# Tuning a helical minibinder against an HNH endonuclease

The starting design is a 65-residue minibinder that lays two helices across a surface of an HNH endonuclease.

Target sequence: MIDIALKKLCRCGKVIDYNKRMCDECKNKYDKSKKESYKEYKKNRKDNREQKFYSSKEWIPVRDMVRRKYNNICLYSYYVNKEIKYCNVMHHIIELKENWDKRLDIDNLIPLSDKVHKIVHRAYDRSAKDKKEMQELLRELKRKYEKEFGTNLKS

Starting binder sequence: MTIEELEENIEELEKMAEEFEKEIKELRKKGSKESKKQEKVYLKLYGKVMEKLEKLKQRLKELKQ

Folding the sequences together gives this model.
């Protein structure tokens, strides 16, 4: 036996079946709003985790050890610009948001000046190809330094 | 390069040379095998800074004649 369904008004004024919570249009808006709220929540959690990491007692000794390994200079300035500049930033070649597990990996760290750090980020933001090429360059700069100074230190 | 740009670069290199001198002094106090290795690297970098500094100072002198 099929009963005649009662009607009601959605909050937006559309006539809908009594057993529905909202019309399809309002349902879509609700679902979209929930999806966008979840995206914002995830973004804020990642930003908070990174802030805590940079002040953490596990990060600071690793950062300082890598900085000392490369004699406090920006490797990009040294090889690309032919200039000796102090490092101001320890850069993650594979970014924290890309792979959190590499956050303390010495092979993933390179000392840069603030100016160069901006150049690197611009390349990362331009395209996936430019990001990959910059990451390969940064790894090559580390290898060049090890070859020049690791081999030239005769003890 | 302008006189002003040259003076800025010289000042920056002088500061860096001073910081490298501090690092060398601290490494000499430690005296370990690893510290002596690091000292040699800093001495090489210091030499490069001083070489560049000499060239810029000579160029500044020429421009101010």
């Amino acid at each position: 036996m099929i009963d005649i369904a009662l009607k009601k008004l959605c909050r937006c004024g559309k006539v809908i079946d009594y057993n529905k919570r909202m019309c399809d249009e309002c349902k879509n808006k609700y679902d979209k709003s929930k999806k966008e709220s979840y995206k914002e929540y995830k973004k804020n959690r990642k930003d908070n985790r990174e802030q805590k990491f940079y002040s953490s007692k596990e990060w600071i000794p690793v950062r300082d050890m890598v900085r000392r390994k490369y004699n406090n200079i920006c490797l990009y300035s040294y090889y690309v610009n032919k200039e000796i500049k102090y490092c101001n930033v320890m850069h993650h070649i594979i970014e924290l948001k890309e792979n959190w597990d590499k956050r303390l990996d010495i092979d993933n760290l390179i000392p840069l000046s603030d100016k160069v750090h901006k150049i690197v980020h611009r390349a990362y933001d331009r395209s996936a190809k430019d990001k990959k090429e910059m990451q390969e360059l940064l790894r090559e700069l580390k290898r060049k330094y090890e070859k020049e100074f690791g081999t030239n230190l005769k003890s | 390069m302008t006189i002003e740009e040259l003076e800025e670069n010289i000042e920056e290199l002088e500061k860096m040379a001073e910081e490298f001198e501090k690092e060398i002094k601290e490494l000499r106090k430690k005296g370990s095998k690893e510290s002596k290795k690091q000292e040699k690297v800093y001495l090489k970098l210091y030499g490069k800074v001083m070489e560049k500094l000499e060239k810029l100072k000579q160029r500044l002198k020429e421009l101010k004649q």

On binder helix 1, Glu12 forms a salt bridge with target Lys85, while Met16, Glu19 and Phe20 cover the target loop from Ile84 to Tyr86. Helix 2 rests against target Asn71, Ile73, Tyr78, Ile84 and Phe149, and its Lys44 pairs with target Glu148.

All structures and effects on binding here are computational predictions, not laboratory measurements. Each trial modifies the best design so far, called the reference.

## 1. Y42R

The predicted effect of Y42R is neutral, so the reference stays. Binder Tyr42 leans on target Asn71 and hydrogen-bonds to Asn72. Arginine bonds to Asn71 instead, while binder Gln38 loses its own bond there and helix 1 sheds some packing.

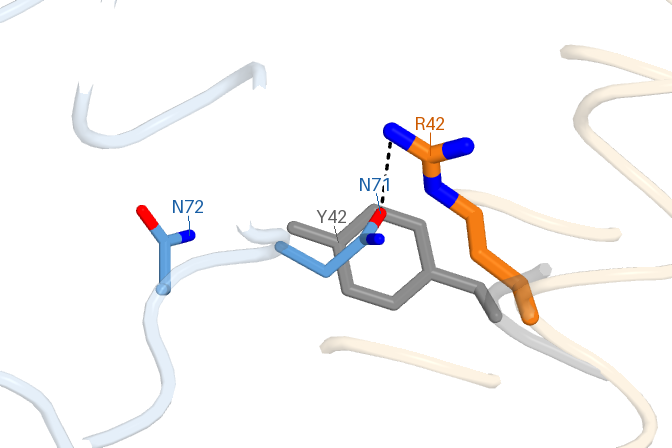
Y42R beside target Asn71 and Asn72, with the old side chain gray, the new one orange and target residues blue. Here and below, any dashes link polar atoms that lie close in one sampled model; the text counts only contacts that most of the models share.

## 2. F20I

F20I leaves predicted affinity about the same and is not kept. The binder's phenyl ring reaches target Ile73 and Ile84, whereas the smaller isoleucine finds no lasting partner. The ring therefore seems dispensable despite its hydrophobic contacts.

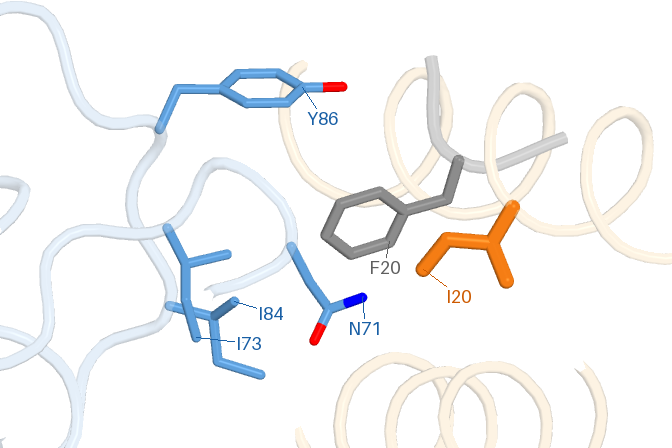
F20I with target Asn71, Ile73, Ile84 and Tyr86.

## 3. K40Q and V41F

Together, K40Q and V41F are expected to hurt badly and are dropped. Binder Lys40 has no stable contact, but Val41 fits against target Asn71 and Phe149. The variant cannot be placed reliably. A ring may be too bulky for the valine's space, though neither substitution is tested alone.

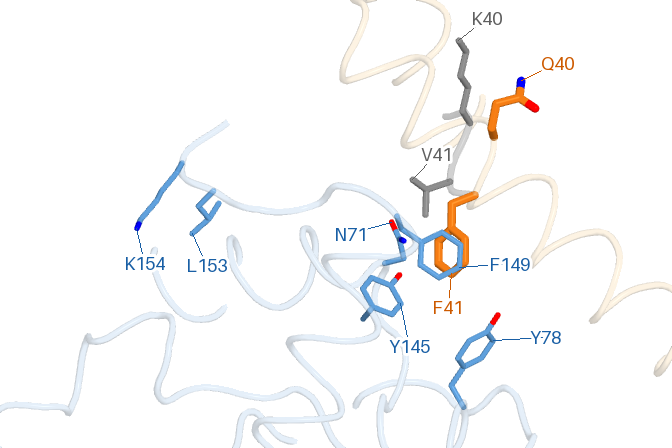
V41F and K40Q near target Asn71, Tyr145 and Phe149.

## 4. E23D and L45A

With E23D and L45A, predicted affinity hardly moves, and the reference stands. Binder Glu23 only grazes target Asn72, while Leu45 sits against Asn71, Ile73 and Tyr78. Neither shorter replacement holds a contact, and the binder docks differently, so this tie says little about leucine's value in the original arrangement.

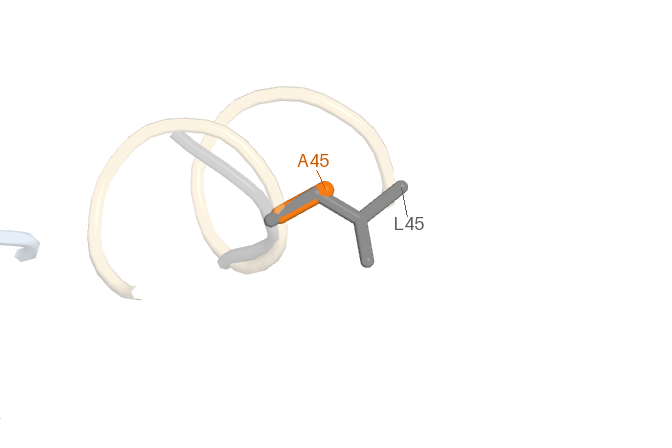
L45A with the old binder overlaid on the new pose and no target residue near enough to draw.

## 5. E19D

The predicted effect of E19D is positive, and it enters the reference. Binder Glu19 rests against target Tyr86; aspartate keeps that contact and adds a hydrogen bond. Being one methylene shorter probably positions the same charge better, outweighing some contacts lost at target Asn71, Asn72 and Ile73.

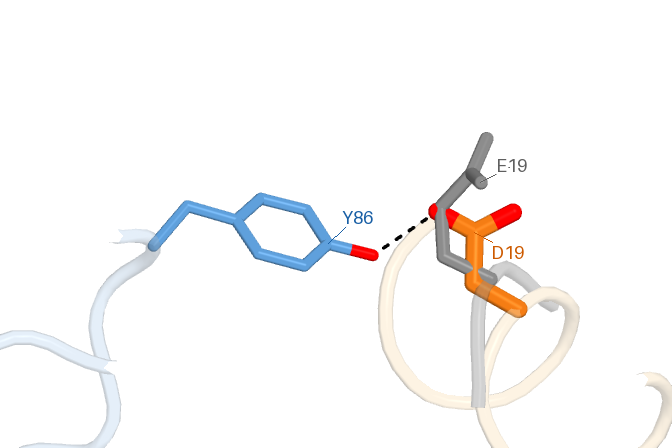
E19D next to target Tyr86.

## 6. K22R and K52L

K22R with K52L increases predicted affinity, and both carry forward. Binder position 22 engages nothing on the target before or after. Lys52 is similarly idle, but Leu52 settles against target Glu83 and Ile84. This added nonpolar packing is the likelier cause, although the pair is never separated.

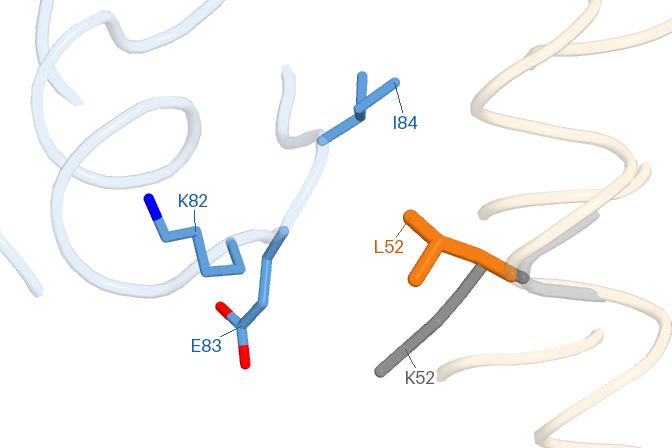
K52L beside target Lys82, Glu83 and Ile84.

## 7. K44F and L45S

For K44F plus L45S, the predicted effect is strongly negative, leaving the reference unchanged. Binder Lys44 pairs with target Glu148 and touches Phe149, while Leu45 meets Asn71, Tyr78 and Phe149. No dependable pose emerges, perhaps because phenylalanine cannot form the salt bridge and serine offers little to aromatic neighbours.

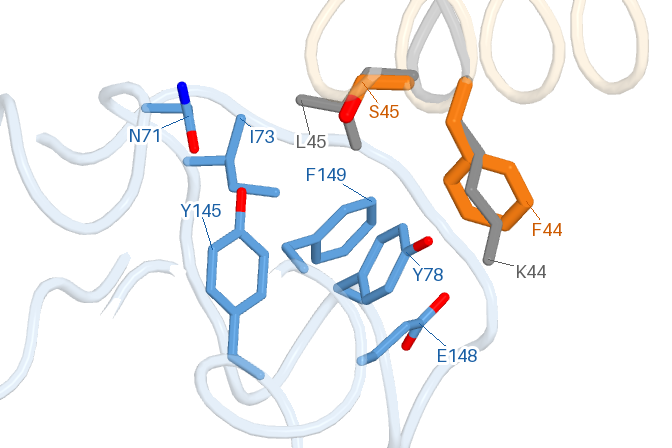
K44F and L45S overlaid on the earlier pose, near target Tyr78, Glu148 and Phe149.

## 8. D19N and V41Y

D19N and V41Y sharply decrease predicted affinity and are discarded. In the reference, binder Asp19 bonds to target Tyr86 and Val41 contacts Phe149; the variant's placement is uncertain. Another aromatic at position 41 again suggests crowding, but removing the charge at 19 could also contribute.

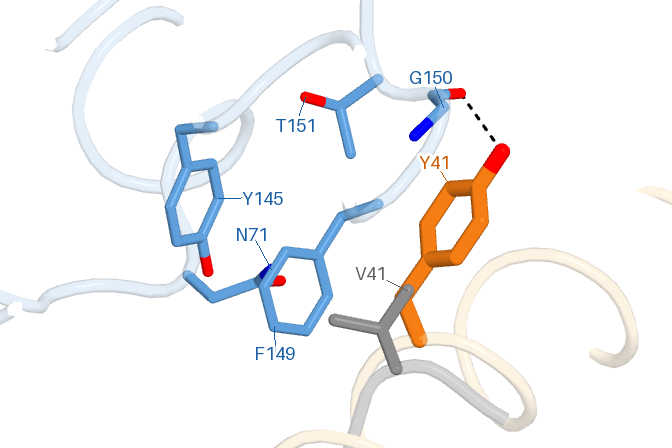
V41Y among target Asn71, Tyr145 and Phe149.

## 9. K48E

K48E is expected to hurt severely and is not adopted. Binder Lys48 lies against target Tyr78. With glutamate the binder shifts, and this residue instead meets target Met65 and Ile106 and forms a salt bridge with Lys69. The original site may disfavour an acid here, and the new ion pair apparently does not compensate.

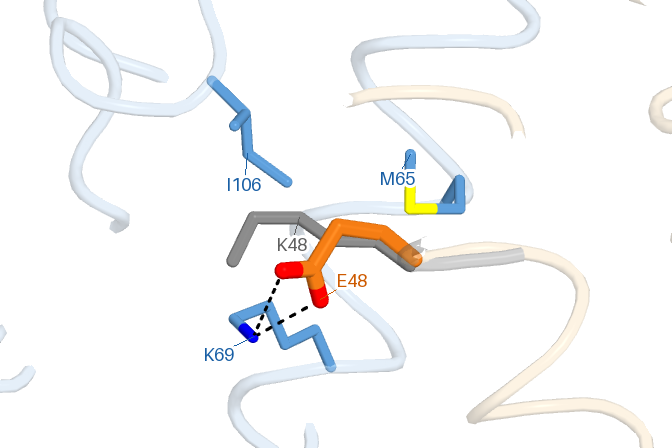
K48E with the old binder overlaid on the new pose, near target Met65, Lys69 and Ile106.

## 10. Q38S and L45V

Combining Q38S and L45V lowers predicted affinity steeply, so neither stays. Binder Gln38 hydrogen-bonds to target Asn71, and Leu45 spans Asn71, Tyr78 and Phe149. The shorter side chains may fall short of these partners, but there is no trustworthy pose to confirm it.

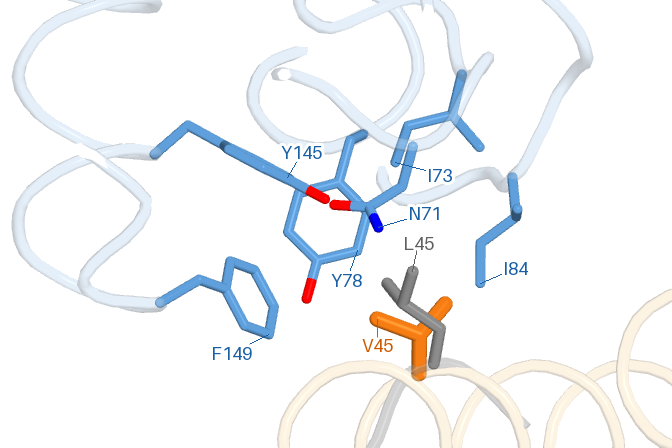
L45V overlaid on the earlier pose, among target Asn71, Tyr78, Ile84 and Phe149.

## 11. M16V and K48L

M16V with K48L has a large negative predicted effect, and the reference holds. Binder Met16 stretches along target Ile84, Lys85 and Tyr86. In the variant's altered pose, Val16 lacks a stable partner and position 48 trades target Tyr78 for Arg68. Losing methionine's reach, lysine's charge or both could be responsible.

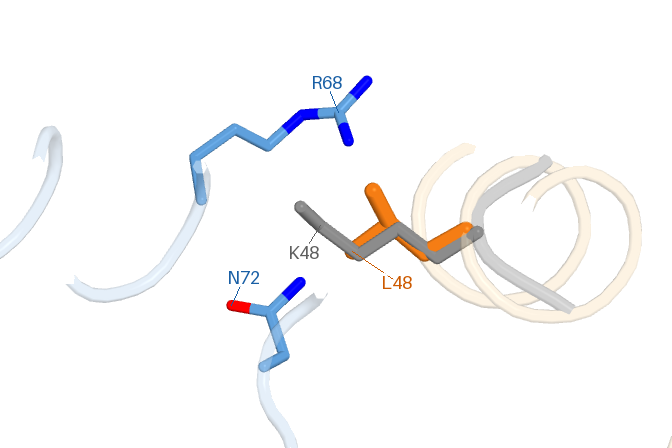
K48L with the old binder overlaid on the new pose, near target Arg68 and Asn72.

## 12. D19E and K44N

D19E and K44N are expected to hurt greatly and are set aside. They replace the binder's hydrogen-bond partner for target Tyr86 and its salt-bridge partner for Glu148, leaving no convincing pose. Since the starting design accommodates Glu19, the loss of Lys44 plausibly contributes.

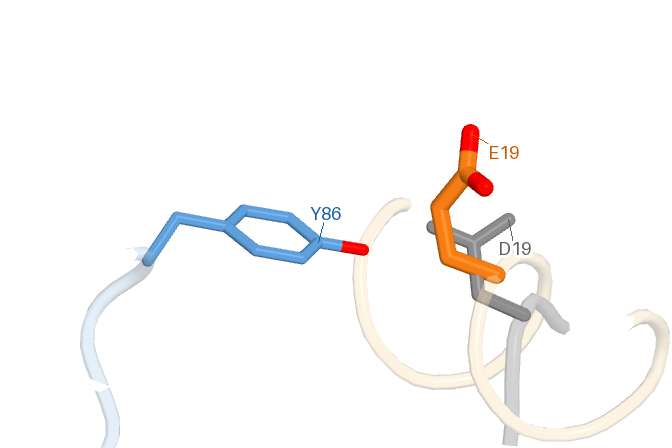
D19E next to target Tyr86.

## 13. L56Y and K57R

L56Y and K57R are expected to help, and both join the reference. Neither original binder residue holds a target contact. Tyr56 just brushes target Glu83, Arg57 stays unengaged, and binder Leu52 loses touch with target Ile84. The contacts do not explain this gain.

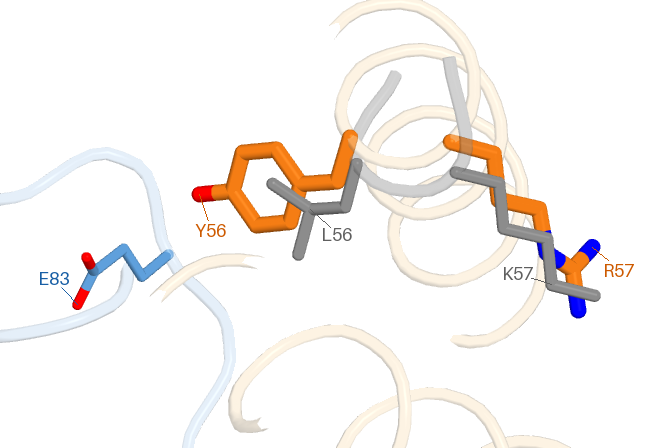
L56Y and K57R with target Glu83.

## 14. N9D and L52E

With N9D and L52E, predicted affinity decreases, and the pair is rejected. Binder position 9 turns its hydrogen bond with target Lys85 into a salt bridge. Glu52 still touches target Glu83 and adds a bond to the Ile84 backbone. Desolvating a carboxylate beside another acid may cost more than these bonds return, although N9D could share the blame.

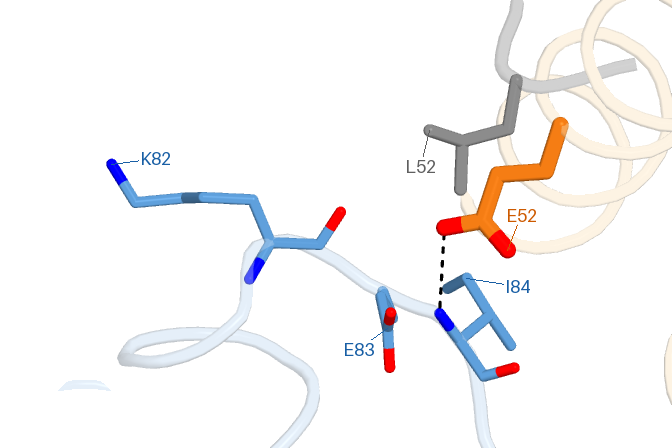
L52E beside target Lys82, Glu83 and Ile84.

## 15. M16D and F20L

The predicted effect of M16D and F20L is heavily negative, so the reference remains. Binder Met16 and Phe20 both cover target Ile84, with methionine extending to Lys85 and Tyr86. The variant sits differently, with neither replacement engaged. Given the neutral F20I, the short, charged Asp16 is the stronger suspect.

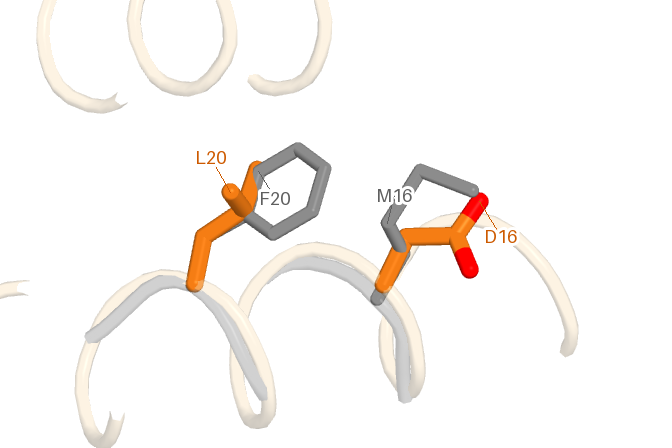
M16D and F20L with the old binder overlaid on the new pose and no target residue within drawing range.

## 16. F20E and V41P

F20E plus V41P decreases predicted affinity and is not retained. Binder position 20 gives up target Ile84 and merely skims Asn71. Position 41 exchanges packing against target Phe149 for a hydrogen bond from its backbone to Asn71. Lost nonpolar contact and proline's tendency to distort helices are both plausible causes.

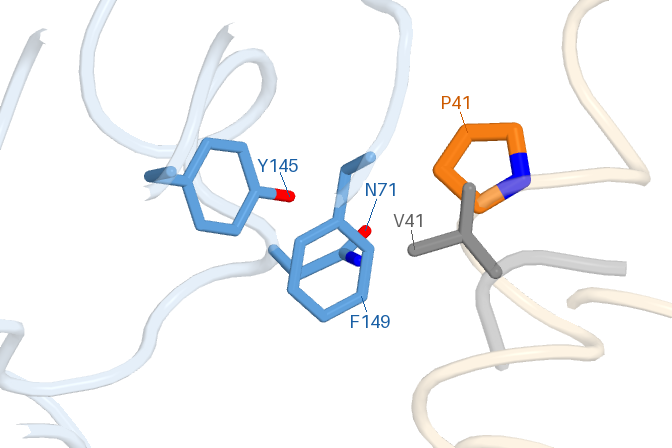
V41P near target Asn71, Tyr145 and Phe149.

## What this target wants

The best design comes from trial 13 and carries E19D, K22R, K52L, L56Y and K57R. Its predicted binding is far better than the starting design's, and its interface is modelled with confidence.

Final binder sequence: MTIEELEENIEELEKMAEDFEREIKELRKKGSKESKKQEKVYLKLYGKVMELLEKYRQRLKELKQ

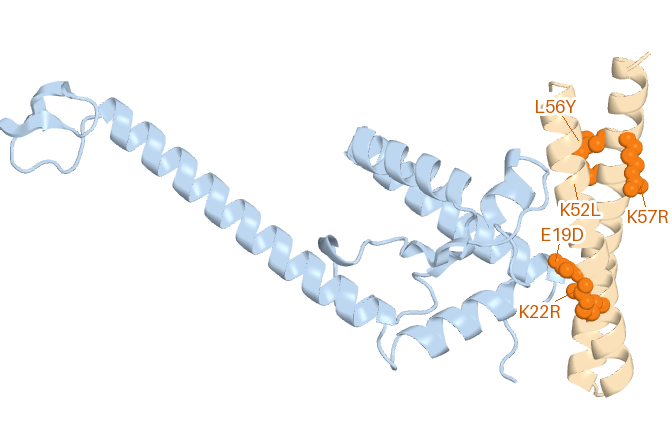
The final complex, with the target pale blue, the binder pale orange and side chains changed from the start as orange spheres.

On binder helix 1, the predictions favor a long nonpolar Met16 across the target's Ile84 to Tyr86 loop, flanked by polar partners: Asn9 and Glu12 for target Lys85, and Asp19 for Tyr86. E19D is the only gain isolated to one substitution.

On helix 2, they favor compact Val41 against target Phe149, Leu45 among Asn71, Tyr78, Ile84 and Phe149, and nonpolar Val49 and Leu52 against Ile84 and Glu83, respectively. Binder Gln38, which bonds to target Asn71, and the lysines at 44 and 48 look worth keeping. Positions 20 and 42 tolerate isoleucine and arginine, respectively.

The clearest thing to avoid is glutamate at binder position 48. Paired substitutions argue more tentatively against aromatics or proline at 41, an acid at 52, and shorter side chains at 16 or 45, where even the neutral alanine variant at 45 changes the pose.